Q: The target is thiosulfate sulfurtransferase from Actinomycetes: MTVTDTPTSRTLEIVHAAQEKLDRLTPQEAAAALDQGVLFIDTRTSEEQAADGVIPGAISVPRNAVEAFLDPTHRPLFTPEEAADLPPVPEPDQQVIVLCNLGLASSLSAASLQRIGLRGATDVEGGFQAWKAAGLPVVDASSS

The starting nanobody, numbered sequentially along its chain, is: EVQLVESGGGLVQAGGSLRLSCVASGITKFHKHMAWYRQPPGNERDWVATIGRSGAYVADSVKGRFTVSRDNAKNTLYLQMNSLEPEDTATYYCWDRWNHIWGQGTLVTVSS

Here is the predicted structure of the unmutated complex.
Amino acid sequence: MTVTDTPTSRTLEIVHAAQEKLDRLTPQEAAAALDQGVLFIDTRTSEEQAADGVIPGAISVPRNAVEAFLDPTHRPLFTPEEAADLPPVPEPDQQVIVLCNLGLASSLSAASLQRIGLRGATDVEGGFQAWKAAGLPVVDASSS
Amino acid sequence: EVQLVESGGGLVQAGGSLRLSCVASGITKFHKHMAWYRQPPGNERDWVATIGRSGAYVADSVKGRFTVSRDNAKNTLYLQMNSLEPEDTATYYCWDRWNHIWGQGTLVTVSS
Repeated sequence: MTVTDTPTSRTLEIVHAAQEKLDRLTPQEAAAALDQGVLFIDTRTSEEQAADGVIPGAISVPRNAVEAFLDPTHRPLFTPEEAADLPPVPEPDQQVIVLCNLGLASSLSAASLQRIGLRGATDVEGGFQAWKAAGLPVVDASSS
Repeated sequence: EVQLVESGGGLVQAGGSLRLSCVASGITKFHKHMAWYRQPPGNERDWVATIGRSGAYVADSVKGRFTVSRDNAKNTLYLQMNSLEPEDTATYYCWDRWNHIWGQGTLVTVSS
């Protein structure tokens, strides 16, 4: 008889529930999608990117802004200065890949994007750290 | 219980083609994440191709030669392999990510 109690984390319950609704990608699958031109959003902070590098071809969008930046119905609320560097608005069925550092918060963001109508939104298992561990392309943030 | 059965492997000359099938039982829809992996003798399994809800992807080593597809009505995943090379020799497995289940594998041998 096993007596091990599994600790409950409400945060992990919400994350796991979000992940059940997502068609999540391994880092290798995400890299292949990026090579095909799939919209790839890096939500890591500028500090994290400076410390660990960036993925070539990914677009940096702060985690707290990703829903508004990708929602066509929100676009008219941006000033022209804010709108100048927005990512392309995806079509409703277009795949969008969201990345965070460990592949937890990005699952919540991807689920939120699906709720606003982006049915192809998903994230990367294990996030940036799994991408780097897989030996996939990373460049210094300062070398751009 | 979900079960996956691969078929279509065999011996083929370099430059030839094969079509692998993976039939899934115990599910009603085949709309989640399905993949092909291959394992050369004595080596680890390598990712080959994936078909998910929103797209299909292949590894760089097979790009332009292999195509993944599925027939959701038949619960069947396919791998079309063209322009086969000796380094494609491996046991090919289908993987159902949703159910965490591997098939038993089908051997592909490509002779020069």

A: All structures and binding outcomes here are model predictions, so experiments might show something different.

Q: For the first round, is p.Tyr57Arg in the binder's CDR2 a swap I'd regret ordering?

A: Probably; predicted binding gets far worse. The binder's Tyr57 rests against Ala32, Ala33 and Gln36 on a target helix and hydrogen-bonds to target Gln95. With arginine, no reliable binding arrangement emerges. A flexible, charged chain seems a poor substitute for a flat ring against small, nonpolar alanines. The starting design remains the baseline.

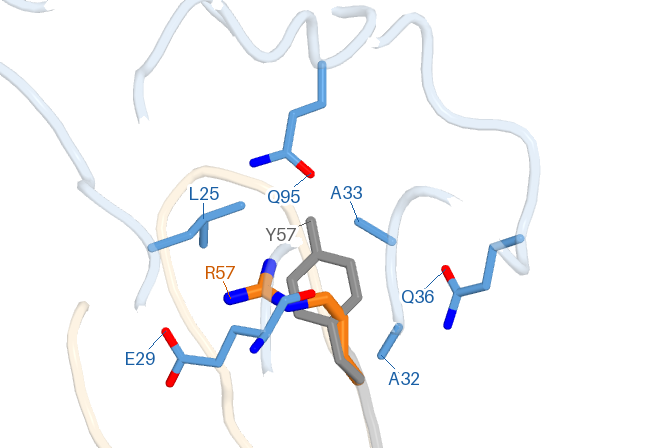
The p.Tyr57Arg variant is laid onto the earlier pose, with the old side chain gray, the new one orange, and target residues including Ala32, Ala33, Gln36 and Gln95 blue. In every panel, a dashed line is a polar contact in that particular model; the text counts only contacts that most of the models share.

Q: Could p.Thr28Ile in CDR1 boost binding?

A: No, predicted binding stays about level. Neither side chain makes lasting contact with the target, so the extra hydrophobic surface presumably has nothing to cover. Some polar contacts rearrange elsewhere, with gains as well as losses, and the baseline keeps Thr28.

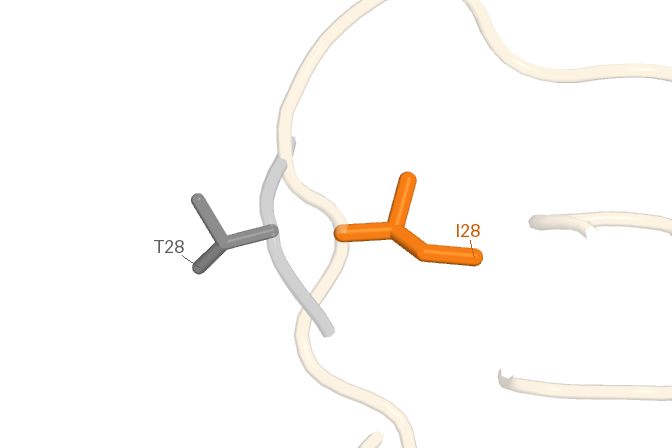
The p.Thr28Ile site is shown with the old binder laid onto the new pose and no target residue near enough to draw.

Q: Is the p.Gly52Ala variant, in CDR2, predicted to bind more strongly?

A: No, it appears comparable. Like glycine, alanine only grazes Asp23 in a target loop, so a methyl group seems to add little here. The binder's Ser54 gains a hydrogen bond to target Gln95, but the swap is not carried forward.

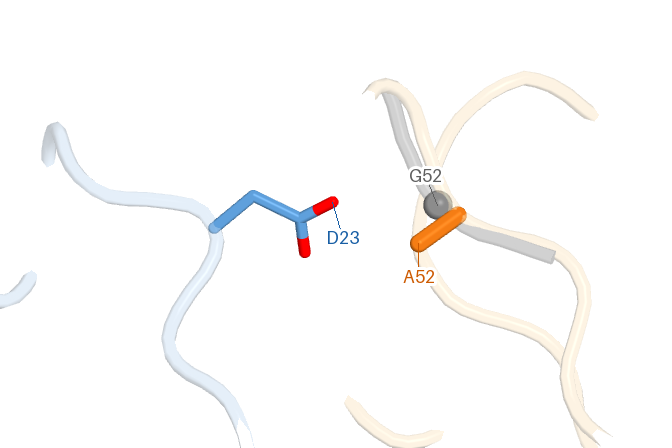
The p.Gly52Ala swap is shown beside target Asp23.

Q: Would p.Tyr57Trp be considered an affinity-maturing change?

A: No, it sharply erodes predicted affinity. Where tyrosine lies along the target helix and bonds to target Gln95, the tryptophan variant cannot be placed with confidence. Being aromatic is apparently not enough, and the larger fused rings may not fit. Tyr57 stays.

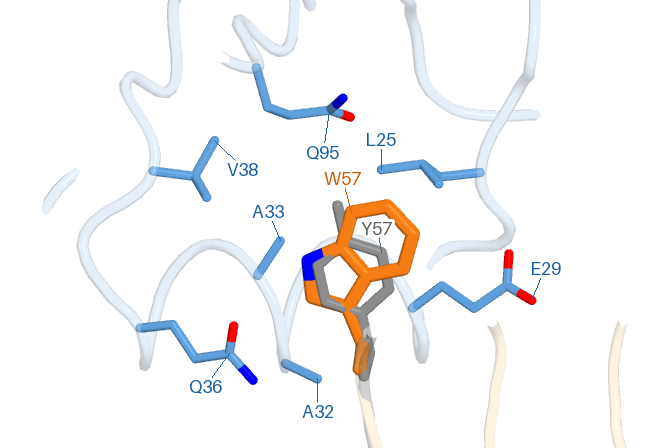
The p.Tyr57Trp swap is shown among target residues including Leu25, Ala32, Ala33, Gln36 and Gln95.

Q: How would you characterise the binding outcome of p.Gly52Val?

A: Predicted binding improves. Valine sits against target Asp23, which glycine hardly reaches, and the binder's neighbouring Arg53 gains a salt bridge to that aspartate. Meanwhile, binder His33 loses its hydrogen bonds to target Asp23 and Glu29. The branched side chain plausibly fills space that alanine is too short to occupy. Val52 enters the baseline.

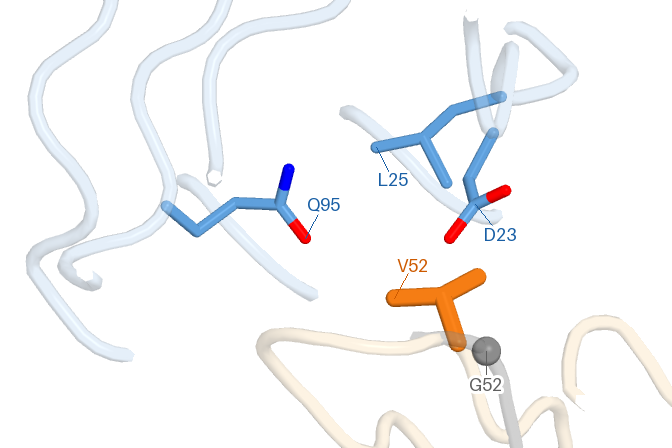
The p.Gly52Val swap is shown with target Asp23, Leu25 and Gln95.

Q: Would you keep p.Ser54Ile, also in CDR2, or drop it?

A: Keep it; modelled binding improves. Serine hydrogen-bonds to the backbone of target Asp93 and touches target Gln95. Isoleucine gives up that bond and nestles against the target's loop residues Asp93, Arg119 and Gly120. These contacts alone don't establish whether the benefit comes from adding isoleucine or removing serine. The baseline now carries Val52 and Ile54.

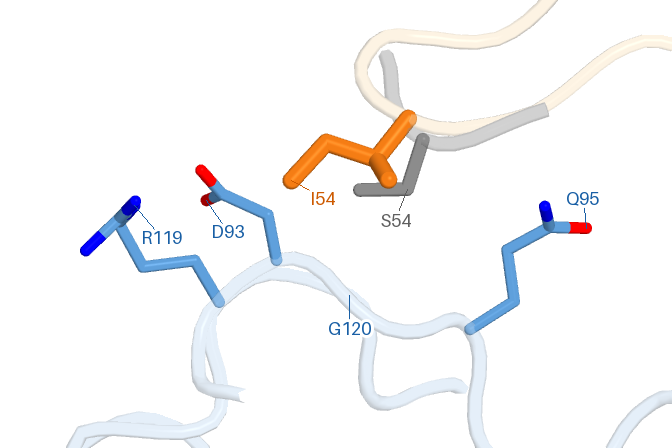
The p.Ser54Ile swap is shown with target Asp93, Gln95, Arg119 and Gly120.

Q: Would I regret ordering p.Lys32Arg in CDR1?

A: No, it improves predicted binding. Lysine has no stable partner, whereas arginine forms a salt bridge with target Asp23 and hydrogen-bonds to the backbone of target Glu20 and Leu22. Both are positive, so the advantage probably lies in arginine's reach and its ability to donate hydrogen bonds in several directions.

Elsewhere, binder His33 loses its packing against target Asp23 but regains its bond to target Glu29, and the backbone of binder Ile54 bonds to target Gln95. Arg32 joins the baseline.

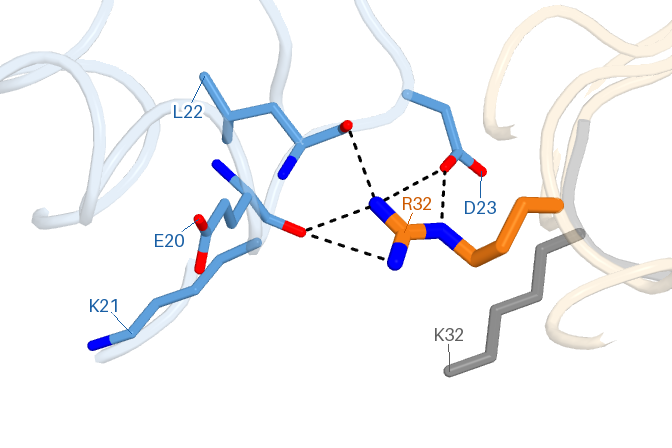
The p.Lys32Arg swap is shown with target Glu20, Lys21, Leu22 and Asp23.

Q: Could p.Gly55His in CDR2 strengthen the binder's hold?

A: No, it is expected to reduce binding. Glycine only brushes target Gln95, while histidine lies against target Gln94 and Gln95 and bonds to the backbone of Asp93. Binder Arg53 also gains a salt bridge to that aspartate.

However, the binder's Arg32 and His33, though now pressed against target Asp23, lose their hydrogen bonds to the target backbone at Glu20, Leu22 and Arg24. The local gains seem to come at the expense of CDR1's grip, and Gly55 stays.

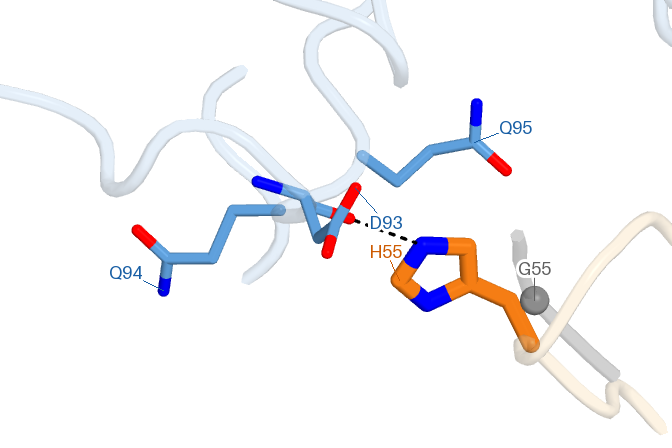
The p.Gly55His swap is shown with target Asp93, Gln94 and Gln95.

Q: Is the p.Arg53His variant, in CDR2, predicted to bind more strongly?

A: No, it appears to bind more weakly. Arginine leans on target Asp23, forms a salt bridge with it and hydrogen-bonds to the backbone of target Lys21. Histidine retains only the bond from its own backbone to Asp23. It is shorter and mostly uncharged, which likely explains the loss. The baseline keeps Arg53.

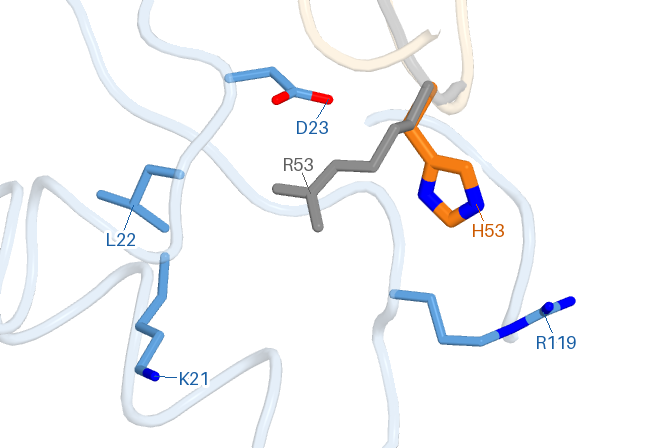
The p.Arg53His swap is shown with target Lys21, Leu22, Asp23 and Arg119.

Q: Would p.Val58Ile in CDR2 count as affinity maturation?

A: No, computed affinity stays flat. Valine skims target Ala32, and the larger isoleucine merely skims target Gln36 as well. Binder Tyr57 loses its packing against both, and binder Ile54 its backbone bond to target Gln95, at no evident cost. The baseline is unchanged this round.

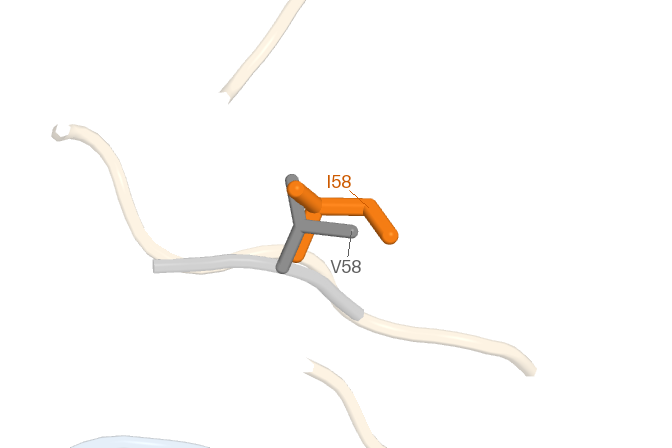
The p.Val58Ile swap is shown with no target residue close enough to draw.

Q: What is the binding outcome of p.Thr50Lys in CDR2?

A: Predicted binding is severely impaired. Threonine fits against Glu29 on the target helix and hydrogen-bonds to it. Lysine might look like a natural partner for glutamate, yet the variant yields no trustworthy complex. The site may be too tight for a long side chain, whatever its charge. Thr50 stays.

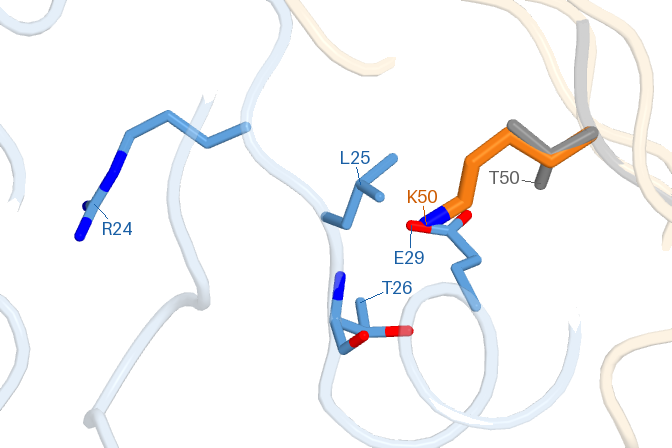
The p.Thr50Lys variant is laid onto the earlier pose beside target Arg24, Leu25, Thr26 and Glu29.

Q: Would you keep or drop p.Tyr57Phe?

A: Either way; predicted binding hardly shifts. In the current baseline, tyrosine contacts target Leu25, Ala32, Ala33, Gln36 and Gln95. Phenylalanine still meets Leu25, Ala33 and Gln95, but lacks the hydrogen bond to Gln95. Taken with the arginine and tryptophan rounds, this suggests that a ring of this size matters more than its hydroxyl. The baseline retains tyrosine.

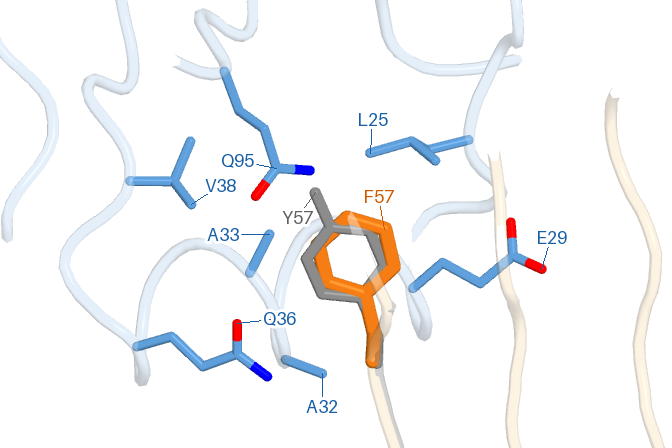
The p.Tyr57Phe swap is shown among target residues including Leu25, Ala32, Ala33, Gln36 and Gln95.

Q: Is p.Gly55Asn something I'd regret ordering?

A: Probably; modelled binding gets worse. Asparagine, like glycine, scarcely reaches target Gln95. Binder Arg53 gains a salt bridge to target Asp93 but also comes up against the like-charged target Arg119. As with histidine at position 55, binder Arg32 and His33 lose their bonds to the target backbone. Glycine may permit a CDR2 shape that keeps CDR1 seated, and it stays in the baseline.

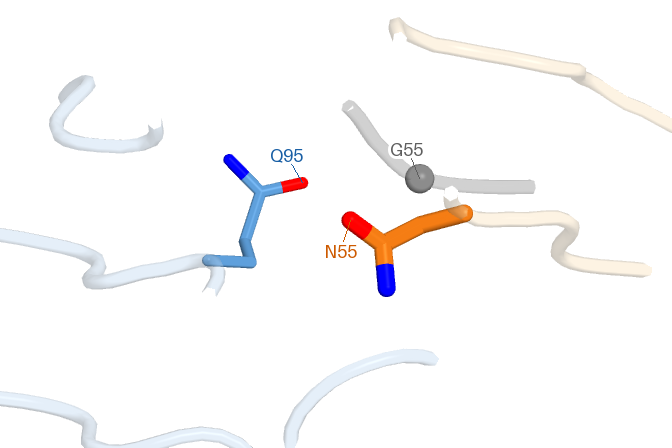
The p.Gly55Asn swap is shown beside target Gln95.

Q: Could p.Arg97Lys in CDR3 boost binding?

A: No, binding is expected to stay level. Both side chains form a salt bridge with Glu125 in a target loop, and lysine adds a hydrogen bond to the backbone of target Arg24 without clear benefit. Either positive group seems to serve here. The baseline keeps Arg97.

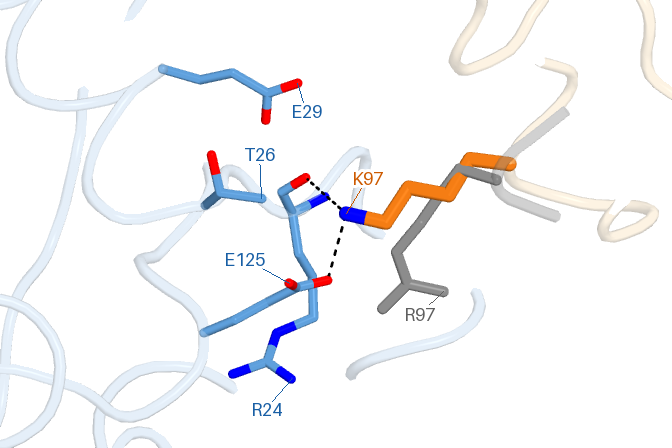
The p.Arg97Lys swap is shown with target Arg24, Thr26, Glu29 and Glu125.

Q: Is the p.Ile54Gly variant predicted to bind more strongly?

A: No, it appears comparable. Isoleucine contacts target Asp93, Gln95, Arg119 and Gly120, while glycine only grazes Asp93 and Gln95. New packing of binder Arg32 against target Asp23, and of binder Tyr57 against target Val38, may compensate. Isoleucine's bulk therefore looks dispensable, and the contacts don't fully explain why serine fares worse. Ile54 stays.

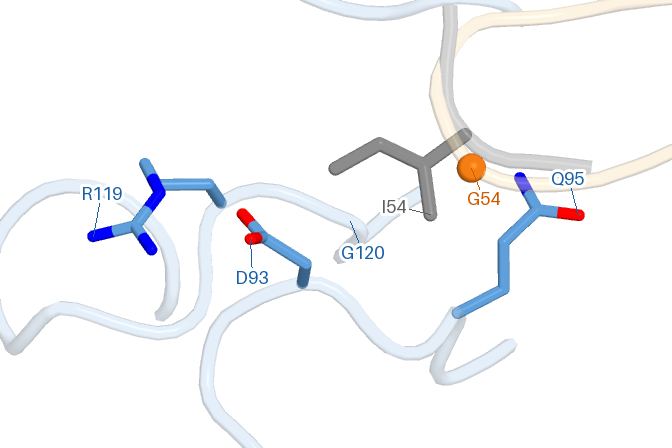
The p.Ile54Gly swap is shown with target Asp93, Gln95, Arg119 and Gly120.

Q: Would p.Arg32Tyr be an affinity-maturing change?

A: No, it erodes predicted affinity. Tyrosine finds no lasting contact to replace arginine's salt bridge to target Asp23 or its bonds to the backbone of target Glu20 and Leu22. The binder's His33 and Ile54 lose hydrogen bonds too. Since lysine also fails to engage, the site seems to favor arginine's combination of charge and shape. Arg32 stays.

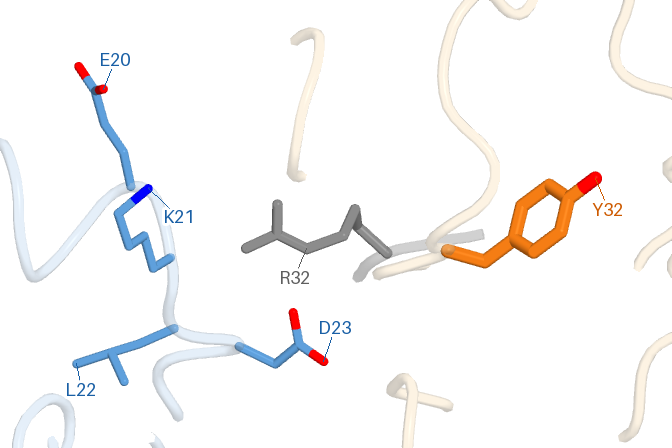
The p.Arg32Tyr swap is shown with target Glu20, Lys21, Leu22 and Asp23.

Q: Which design comes out best overall?

A: The baseline carrying p.Lys32Arg, p.Gly52Val and p.Ser54Ile. It is predicted to bind far better than the starting nanobody, with a confidently modelled interface.

Its sequence is: EVQLVESGGGLVQAGGSLRLSCVASGITKFHRHMAWYRQPPGNERDWVATIVRIGAYVADSVKGRFTVSRDNAKNTLYLQMNSLEPEDTATYYCWDRWNHIWGQGTLVTVSS

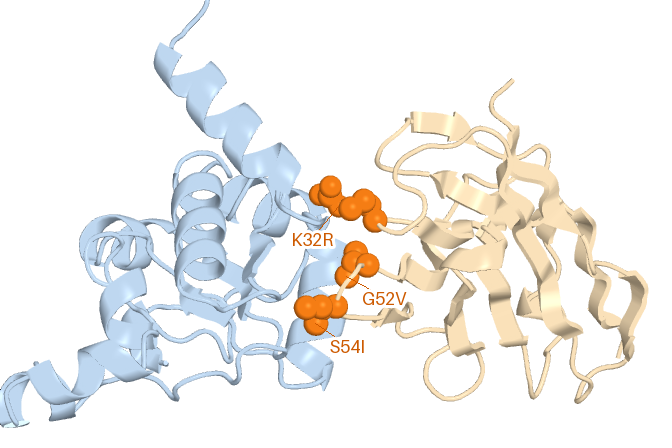
The whole final complex is shown with the target pale blue, the binder pale orange and the side chains that differ from the start as orange spheres.

Q: So what does this target want from a binder?

A: The predictions favor a close hold on the target loop around Asp23. That means arginines at binder positions 32 and 53, pairing with the aspartate and bonding to nearby backbone, and a valine at 52 packed against it.

Along the target helix, they favor tyrosine or phenylalanine at binder position 57 and a small, polar threonine at 50, facing target Glu29. The binder's His33, Trp47, Ala56, Lys63 and Trp98 also line the modelled interface, though no swap tests them. Binder position 97 can meet target Glu125 with arginine or lysine, and position 54 accepts isoleucine or glycine.

The predictions weigh most heavily against arginine or tryptophan at binder position 57 and lysine at 50. They also disfavor giving up the arginines at 32 and 53, or replacing Gly55 with histidine or asparagine, which appears to cost CDR1 its bonds to the target backbone.